User: The target is a bacterial fucose isomerase, possibly just one domain of it: MVKKTTFALFFGNRGFFPAKLMSEARKEISGVLESMGYDYIMPNERATRFGAVENPAEGQIYANFLEKNKGKFGGVILSLPNFGDESGAVAALKNAGVPILIQAYPDELNKMAPSERRDSFCGKFSIMDVFVQYAVPFTILPPHTVSPSSKTFKSQIDYFDRVCRVVNGVNLKNA

The starting design is a 74-residue minibinder: MTKEELAEILRKAPDELWELIKDEKDKKIAIKRIFNALKELKKYVKDKDQLEYVLNMGSSVLNFYLAMRKREEN

Computed backbone of the complex, before any changes:
Amino acid sequence: MVKKTTFALFFGNRGFFPAKLMSEARKEISGVLESMGYDYIMPNERATRFGAVENPAEGQIYANFLEKNKGKFGGVILSLPNFGDESGAVAALKNAGVPILIQAYPDELNKMAPSERRDSFCGKFSIMDVFVQYAVPFTILPPHTVSPSSKTFKSQIDYFDRVCRVVNGVNLKNA
Amino acid sequence: MTKEELAEILRKAPDELWELIKDEKDKKIAIKRIFNALKELKKYVKDKDQLEYVLNMGSSVLNFYLAMRKREEN
């Protein structure tokens, strides 16, 4: 039996969006992973203002968490309940050394006002733009927005697990 | 076009815009394709919040595409 990847969970936040989106995403993502039999780690939710990364200083806190847990996770799930913060994500993940999957929540047509919409898709593409600039690798899987409860996201997780296991297997052989 | 048809079009647009240009090697063609797609979407948009959403979507896709092409040139 090949051991499933342990995922490190990252949550991005843009400060003018509703803060409750972070706690809801934490519950949804961890719940889905538990239902699929995946282990995960994440910082104490009180380590940052909302248990998320919304600036480079919080990004560094997340990076320190990954360094302390080096070898205990094989991939990062970067969840965007809203736009997130590009500089925070770079600070957190530029030296992660494992694959990164970016999950963006979909928006609803009846919630397109700035105070109501998530803008998670735009945030995902903005973070990917910056990750390209900083040579931070990431995994692109269609569709770009996906609800965590969907069969589609579960399929993305299983695929990402295989990517992580291949990458980690190559690294062990080269050590 | 029905409200439901518009909702489905806007829900799918992020992936469709990316598919439209992701493999295009000519930046001028890619930019033109995004611009033309946004012009078509604007014809059906009902209010300025939907318009802003569509324009932000197109800008985000294009900016990422250009970053990818620039990296490949180096």

How does it sit on the target?

Advisor: It uses its first and third helices. All structures and binding effects described here are computed, not measured in a laboratory.

On binder helix 1, Ala7, Pro14 and Trp18 meet the target's Leu109, Phe121 and Phe125 respectively, while Asp15 hydrogen-bonds to the backbone of target His144. On helix 3, Asp49, Gln50 and Tyr53 gather around a target loop at Met112, and Glu52 forms a salt bridge with target Arg117. Further along, binder Met57, Ser60, Val61, Phe64, Ala67, Met68 and Arg71 follow the target's helical surface from Phe121 to Val132.

User: Taking this design as the parent, what happens in a trial of P14N with E52L?

Advisor: The pair is predicted to diminish binding greatly. In the parent, Pro14 rests against target Phe121 and Glu52 pairs with target Arg117. Asparagine is more polar than proline, and leucine cannot form a salt bridge. Either could matter, but the variant has no reliable pose to inspect.

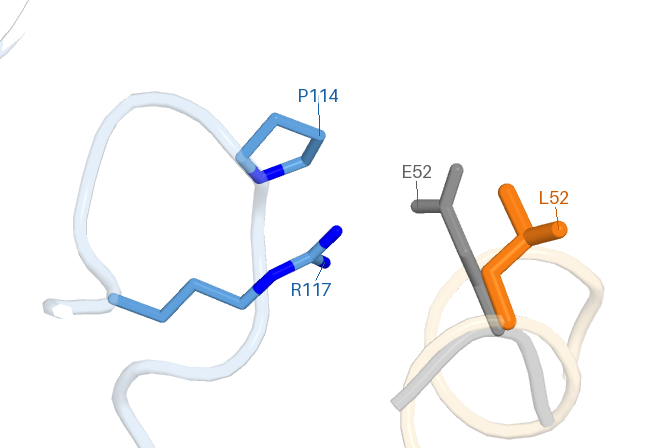
E52L near target Pro114 and Arg117, overlaid on the parent's pose, with the old side chain gray, the new one orange and target residues blue. Here and below, any dashes link polar atoms that lie close in one sampled model; only those that persist from model to model count as bonds in the text.

User: What about W18H with Y53K?

Advisor: These mutations are also predicted to diminish binding sharply. Binder Trp18 normally meets target Phe125, and Tyr53 lies against target Asp107 and Met112. A smaller, polar ring and a flexible, charged chain probably cover those surfaces poorly, though the variant's placement is uncertain.

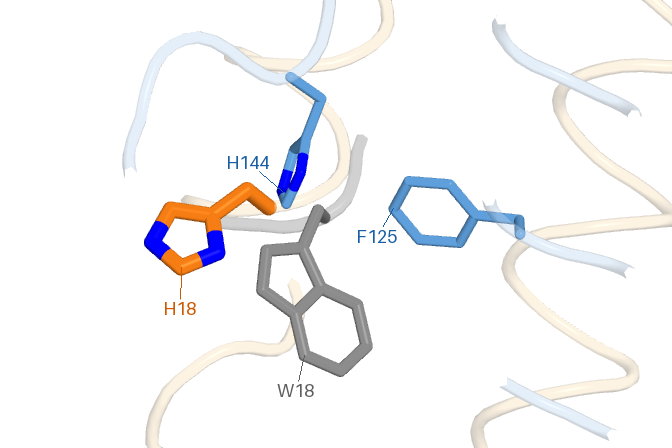
W18H overlaid on the parent's pose, beside target Phe125 and His144.

User: And F64R with R71W?

Advisor: Together they are predicted to diminish binding severely, leaving no dependable pose. The parent's Phe64 occupies a mostly hydrophobic target patch formed by Phe125, Met128, Asp129, Val132, Phe138 and Ile140, and its Arg71 touches target Val132. Burying a charge in that patch is plausibly costly, but the trial does not separate the mutations.

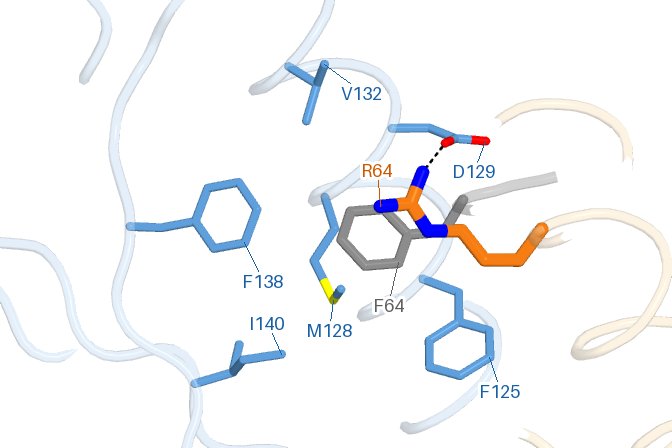
F64R among target Phe125, Met128, Asp129, Val132, Phe138 and Ile140.

User: What does A67I do alone?

Advisor: It is predicted to leave binding about unchanged, so the parent stays. Binder Ala67 touches target Asp129, whereas isoleucine reaches target Val132 and Gln133. Meanwhile binder Val61 loses contact with target Phe125, so gains and losses may cancel.

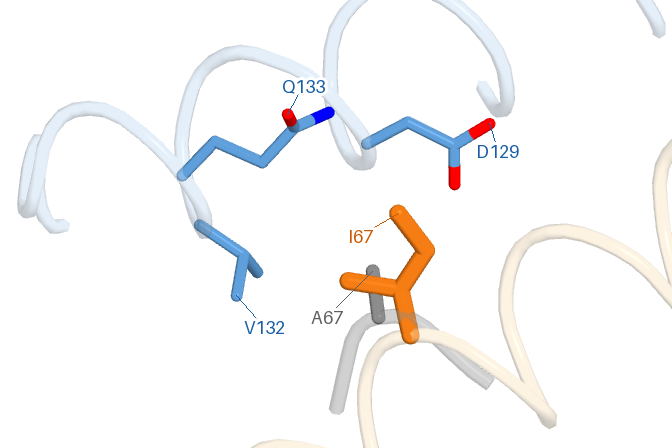
A67I beside target Asp129, Val132 and Gln133.

User: How does P14M with F64D fare?

Advisor: This combination is predicted to diminish binding greatly, and the binder cannot be placed reliably. Methionine replaces the rigid proline beside target Phe121. Aspartate replaces the ring in the hydrophobic patch, where its charge might also repel target Asp129.

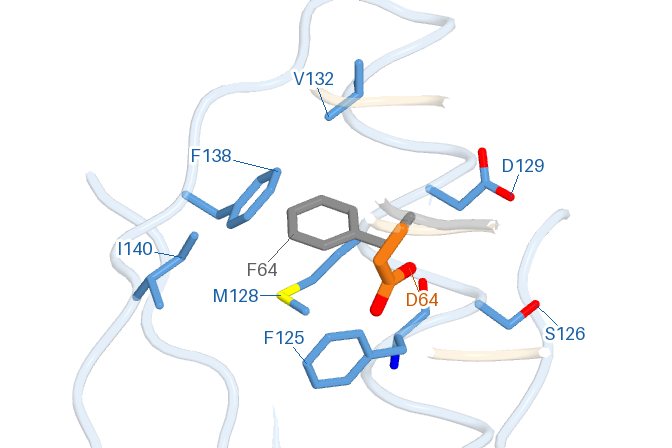
F64D overlaid on the parent's pose, near target residues including Phe125, Met128 and Asp129.

User: What about P14F with M68Q?

Advisor: Binding is predicted to diminish steeply. Phenylalanine may be too bulky where binder Pro14 meets target Phe121, and glutamine is a more polar partner than Met68 for target Val132. Without a trustworthy pose, both explanations remain guesses.

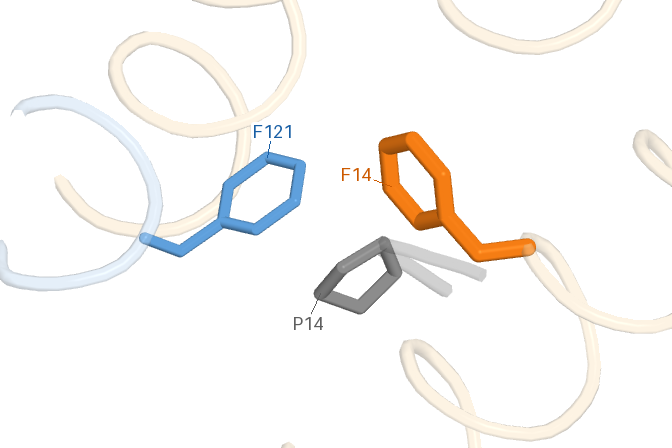
P14F overlaid on the parent's pose, next to target Phe121.

User: And A7K with F64S?

Advisor: The two are predicted to diminish binding by a wide margin, with no clear docking position. Lysine puts a long, charged chain where the binder's small Ala7 meets target Leu109, while serine probably leaves most of the patch under binder Phe64 uncovered.

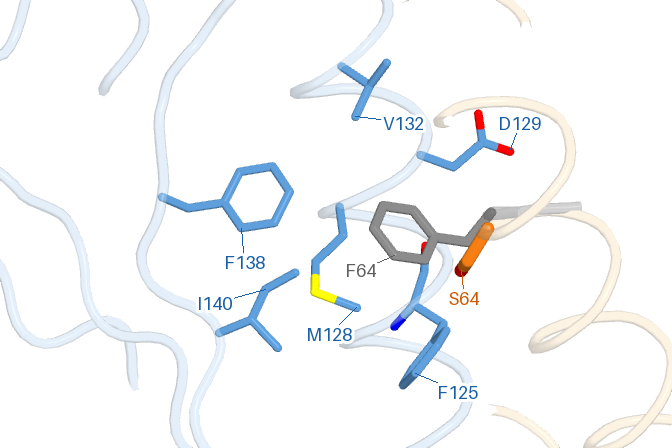
F64S facing target Phe125, Met128, Phe138 and their neighbours.

User: What does F64Y do?

Advisor: Predicted binding stays roughly level, and the parent keeps phenylalanine. Tyrosine retains contact with target Phe125, Met128, Val132 and Phe138, though not Asp129 or Ile140. This suggests that the aromatic ring is what suits the patch, with no net benefit from the hydroxyl.

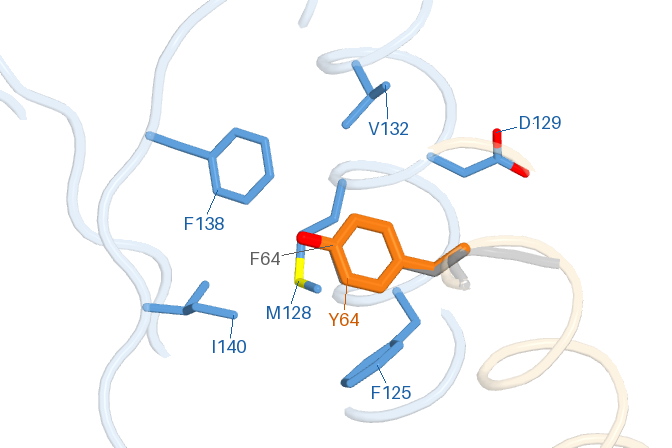
F64Y with target Phe125, Met128, Asp129, Val132, Phe138 and Ile140.

User: How about L20A?

Advisor: It is predicted to boost binding, and this variant becomes the parent. Neither leucine nor alanine at this helix 1 position makes lasting contact with the target, so contacts do not explain the gain. An effect on how the binder's own helices settle is possible.

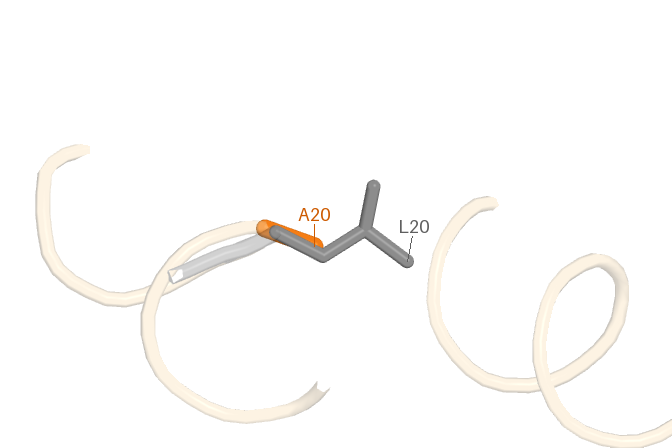
L20A on the binder, with no target residue near enough to draw.

User: What comes of R11Y with A67I?

Advisor: The pair is predicted to diminish binding and is dropped. On helix 1, Arg11 has no regular target partner, while tyrosine reaches target Pro106. Isoleucine at binder position 67 again trades target Asp129 for Val132 and Gln133, and binder Asp15 gains packing against target His144. These added contacts do not account for the decline.

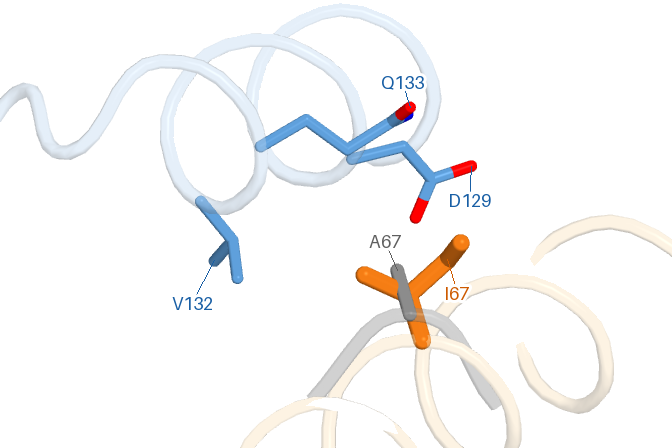
A67I in the double mutant, near target Asp129, Val132 and Gln133.

User: And A67I alone on this parent?

Advisor: Here it is predicted to diminish binding. Isoleucine touches target Val132 in place of Asp129, and binder Val61 again loses target Phe125. The branched side chain may nudge helix 3 out of register, although the contacts do not clearly show why the starting design tolerates it.

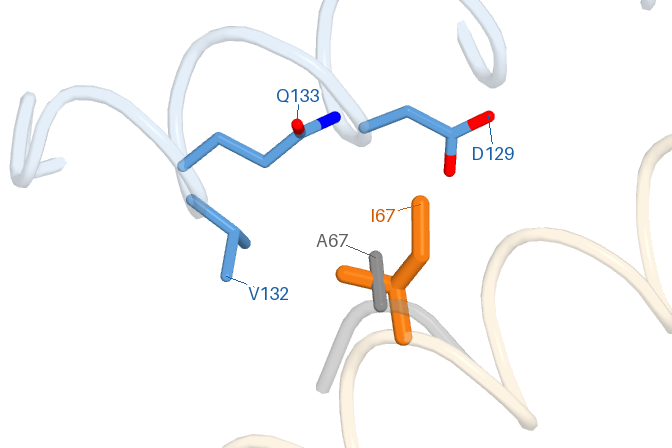
A67I alone, with target Asp129, Val132 and Gln133.

User: What about Y53W with R71W?

Advisor: These mutations are predicted to boost binding, and both enter the parent. Binder Trp53 keeps tyrosine's contacts with target Asp107 and Met112 and adds a hydrogen bond to Asp107, for which the indole NH is a natural donor. Binder Arg71 touches target Val132 and Ala135 in the outgoing parent, but Trp71 keeps only Val132. Binder Phe64 also loses its contact with Val132. The hydrogen bond is a plausible source of the gain, though this trial does not isolate it.

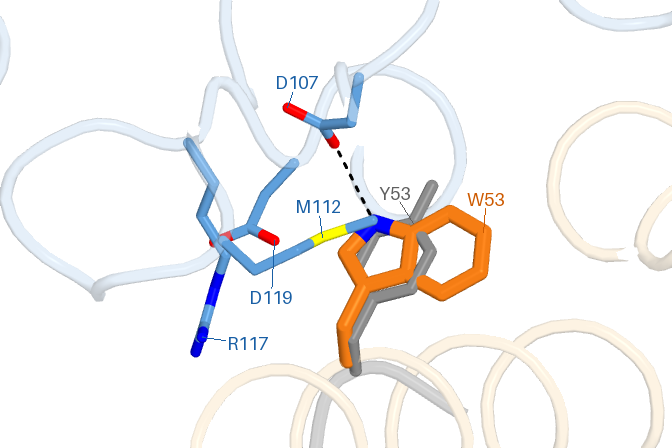
Y53W among target Asp107, Met112, Arg117 and Asp119.

User: How does Q50E with W53Y turn out?

Advisor: It is predicted to diminish binding greatly. Binder Gln50 lies against target Leu109 and Met112, whereas glutamate only grazes them, perhaps because a charge is unwelcome on that nonpolar surface. Binder Tyr53 lacks the hydrogen bond to target Asp107, and binder Glu52 loses its packing against target Arg117.

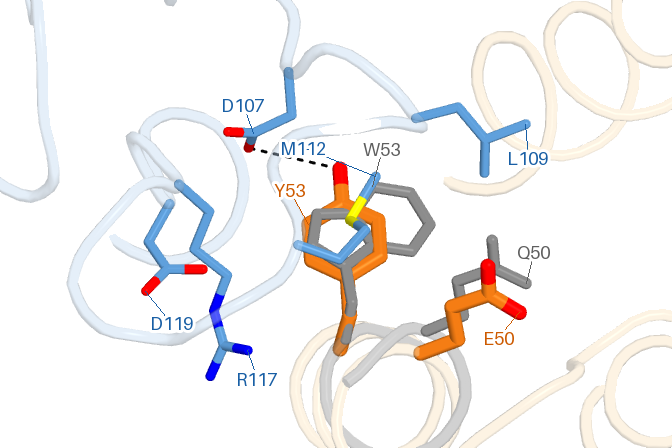
W53Y and Q50E with target Asp107, Leu109, Met112, Arg117 and Asp119.

User: And D49E with F64G?

Advisor: Binding is predicted to diminish drastically, and no credible pose emerges. Glutamate lengthens the binder side chain that meets target Met112 and Ala113. Glycine removes the ring from the hydrophobic patch and may also destabilize helix 3.

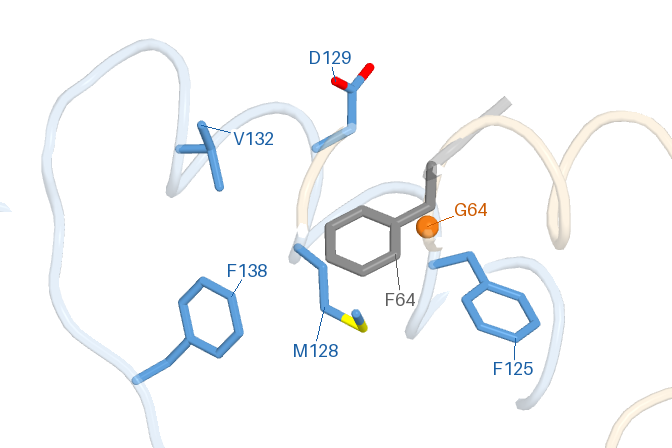
F64G opposite target Phe125, Met128, Asp129, Val132 and Phe138.

User: What happens with K46E and W71R?

Advisor: They are predicted to boost binding, and both are carried forward. Binder Trp71 touches only target Val132, while the restored arginine also reaches Ala135 and hydrogen-bonds to the Val132 backbone. Position 46, in a binder loop, has no persistent target contact as either lysine or glutamate. The arginine's hydrogen bond may help, but so may the charge reversal.

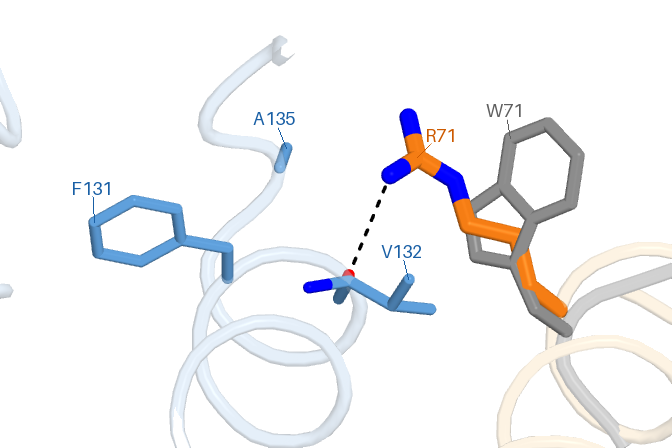
W71R beside target Phe131, Val132 and Ala135.

User: What does M68Y do?

Advisor: This mutation is predicted to diminish binding, so methionine stays. Binder Met68 rests against target Val132, which tyrosine hardly reaches. A flexible chain probably adapts to this spot better than a rigid ring.

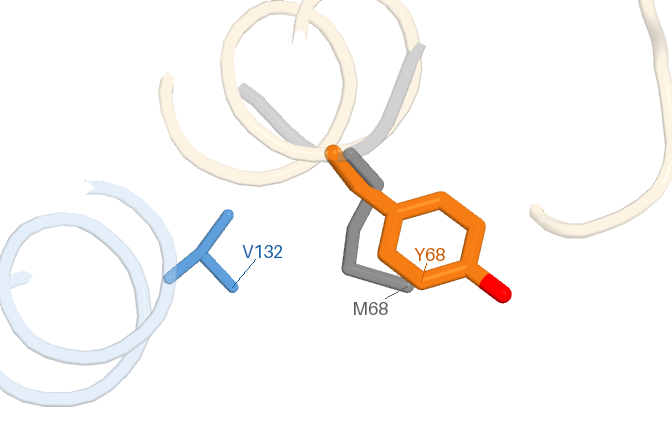
M68Y next to target Val132.

User: And R11Y with W53Y?

Advisor: The pair is predicted to diminish binding, leaving the parent in place. Neither residue at binder position 11 engages the target consistently. Binder Tyr53 still meets target Asp107 and Met112 but lacks tryptophan's hydrogen bond, a loss that may outweigh binder Phe64 regaining target Val132. An indirect cost of R11Y is also possible.

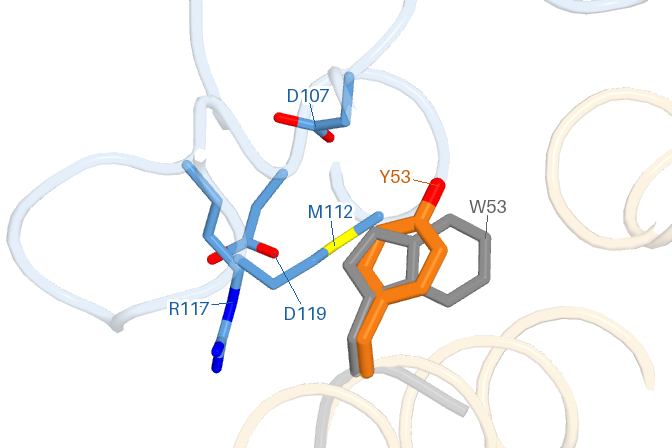
W53Y near target Asp107, Met112, Arg117 and Asp119.

User: Which design comes out best overall?

Advisor: The one carrying L20A, K46E and Y53W, with position 71 back at arginine. It is predicted to bind far better than the start, and its interface is modelled with confidence.

Its sequence is: MTKEELAEILRKAPDELWEAIKDEKDKKIAIKRIFNALKELKKYVEDKDQLEWVLNMGSSVLNFYLAMRKREEN

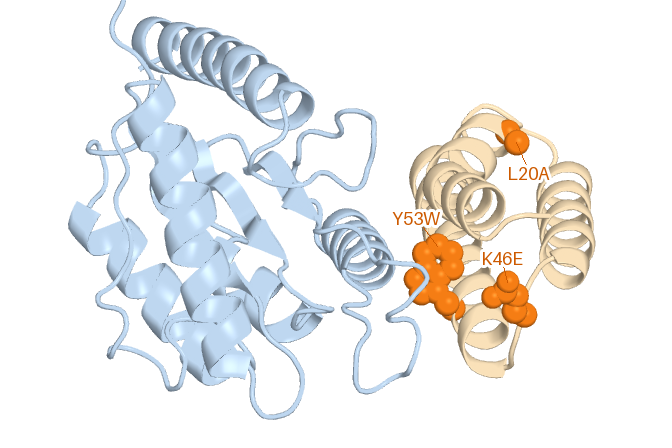
The whole final complex, with the target pale blue, the binder pale orange and side chains that differ from the start as orange spheres.

User: What does this target want from a binder?

Advisor: The predictions favor a largely hydrophobic face anchored by aromatic rings. Binder position 64 suits phenylalanine or tyrosine against target Phe125, Met128 and Phe138. Position 53 appears to prefer tryptophan, which covers target Met112 and hydrogen-bonds to Asp107, although it is only ever changed alongside another position.

Around these, the favored binder keeps a small Ala67, a flexible Met68, a neutral Gln50, and Pro14 and Trp18 against the target's phenylalanines. Its Asp15 and Arg71 hydrogen-bond to the target backbone, and its Glu52 pairs with target Arg117. Away from the interface it carries Ala20 and Glu46, with only the alanine shown to help predicted binding on its own.

The predictions argue against isoleucine at binder position 67 and tyrosine at 68. From paired mutations, where blame is less certain, they also discourage charged or tiny residues at 64, a negative charge at 50, and replacing Pro14 or Trp18.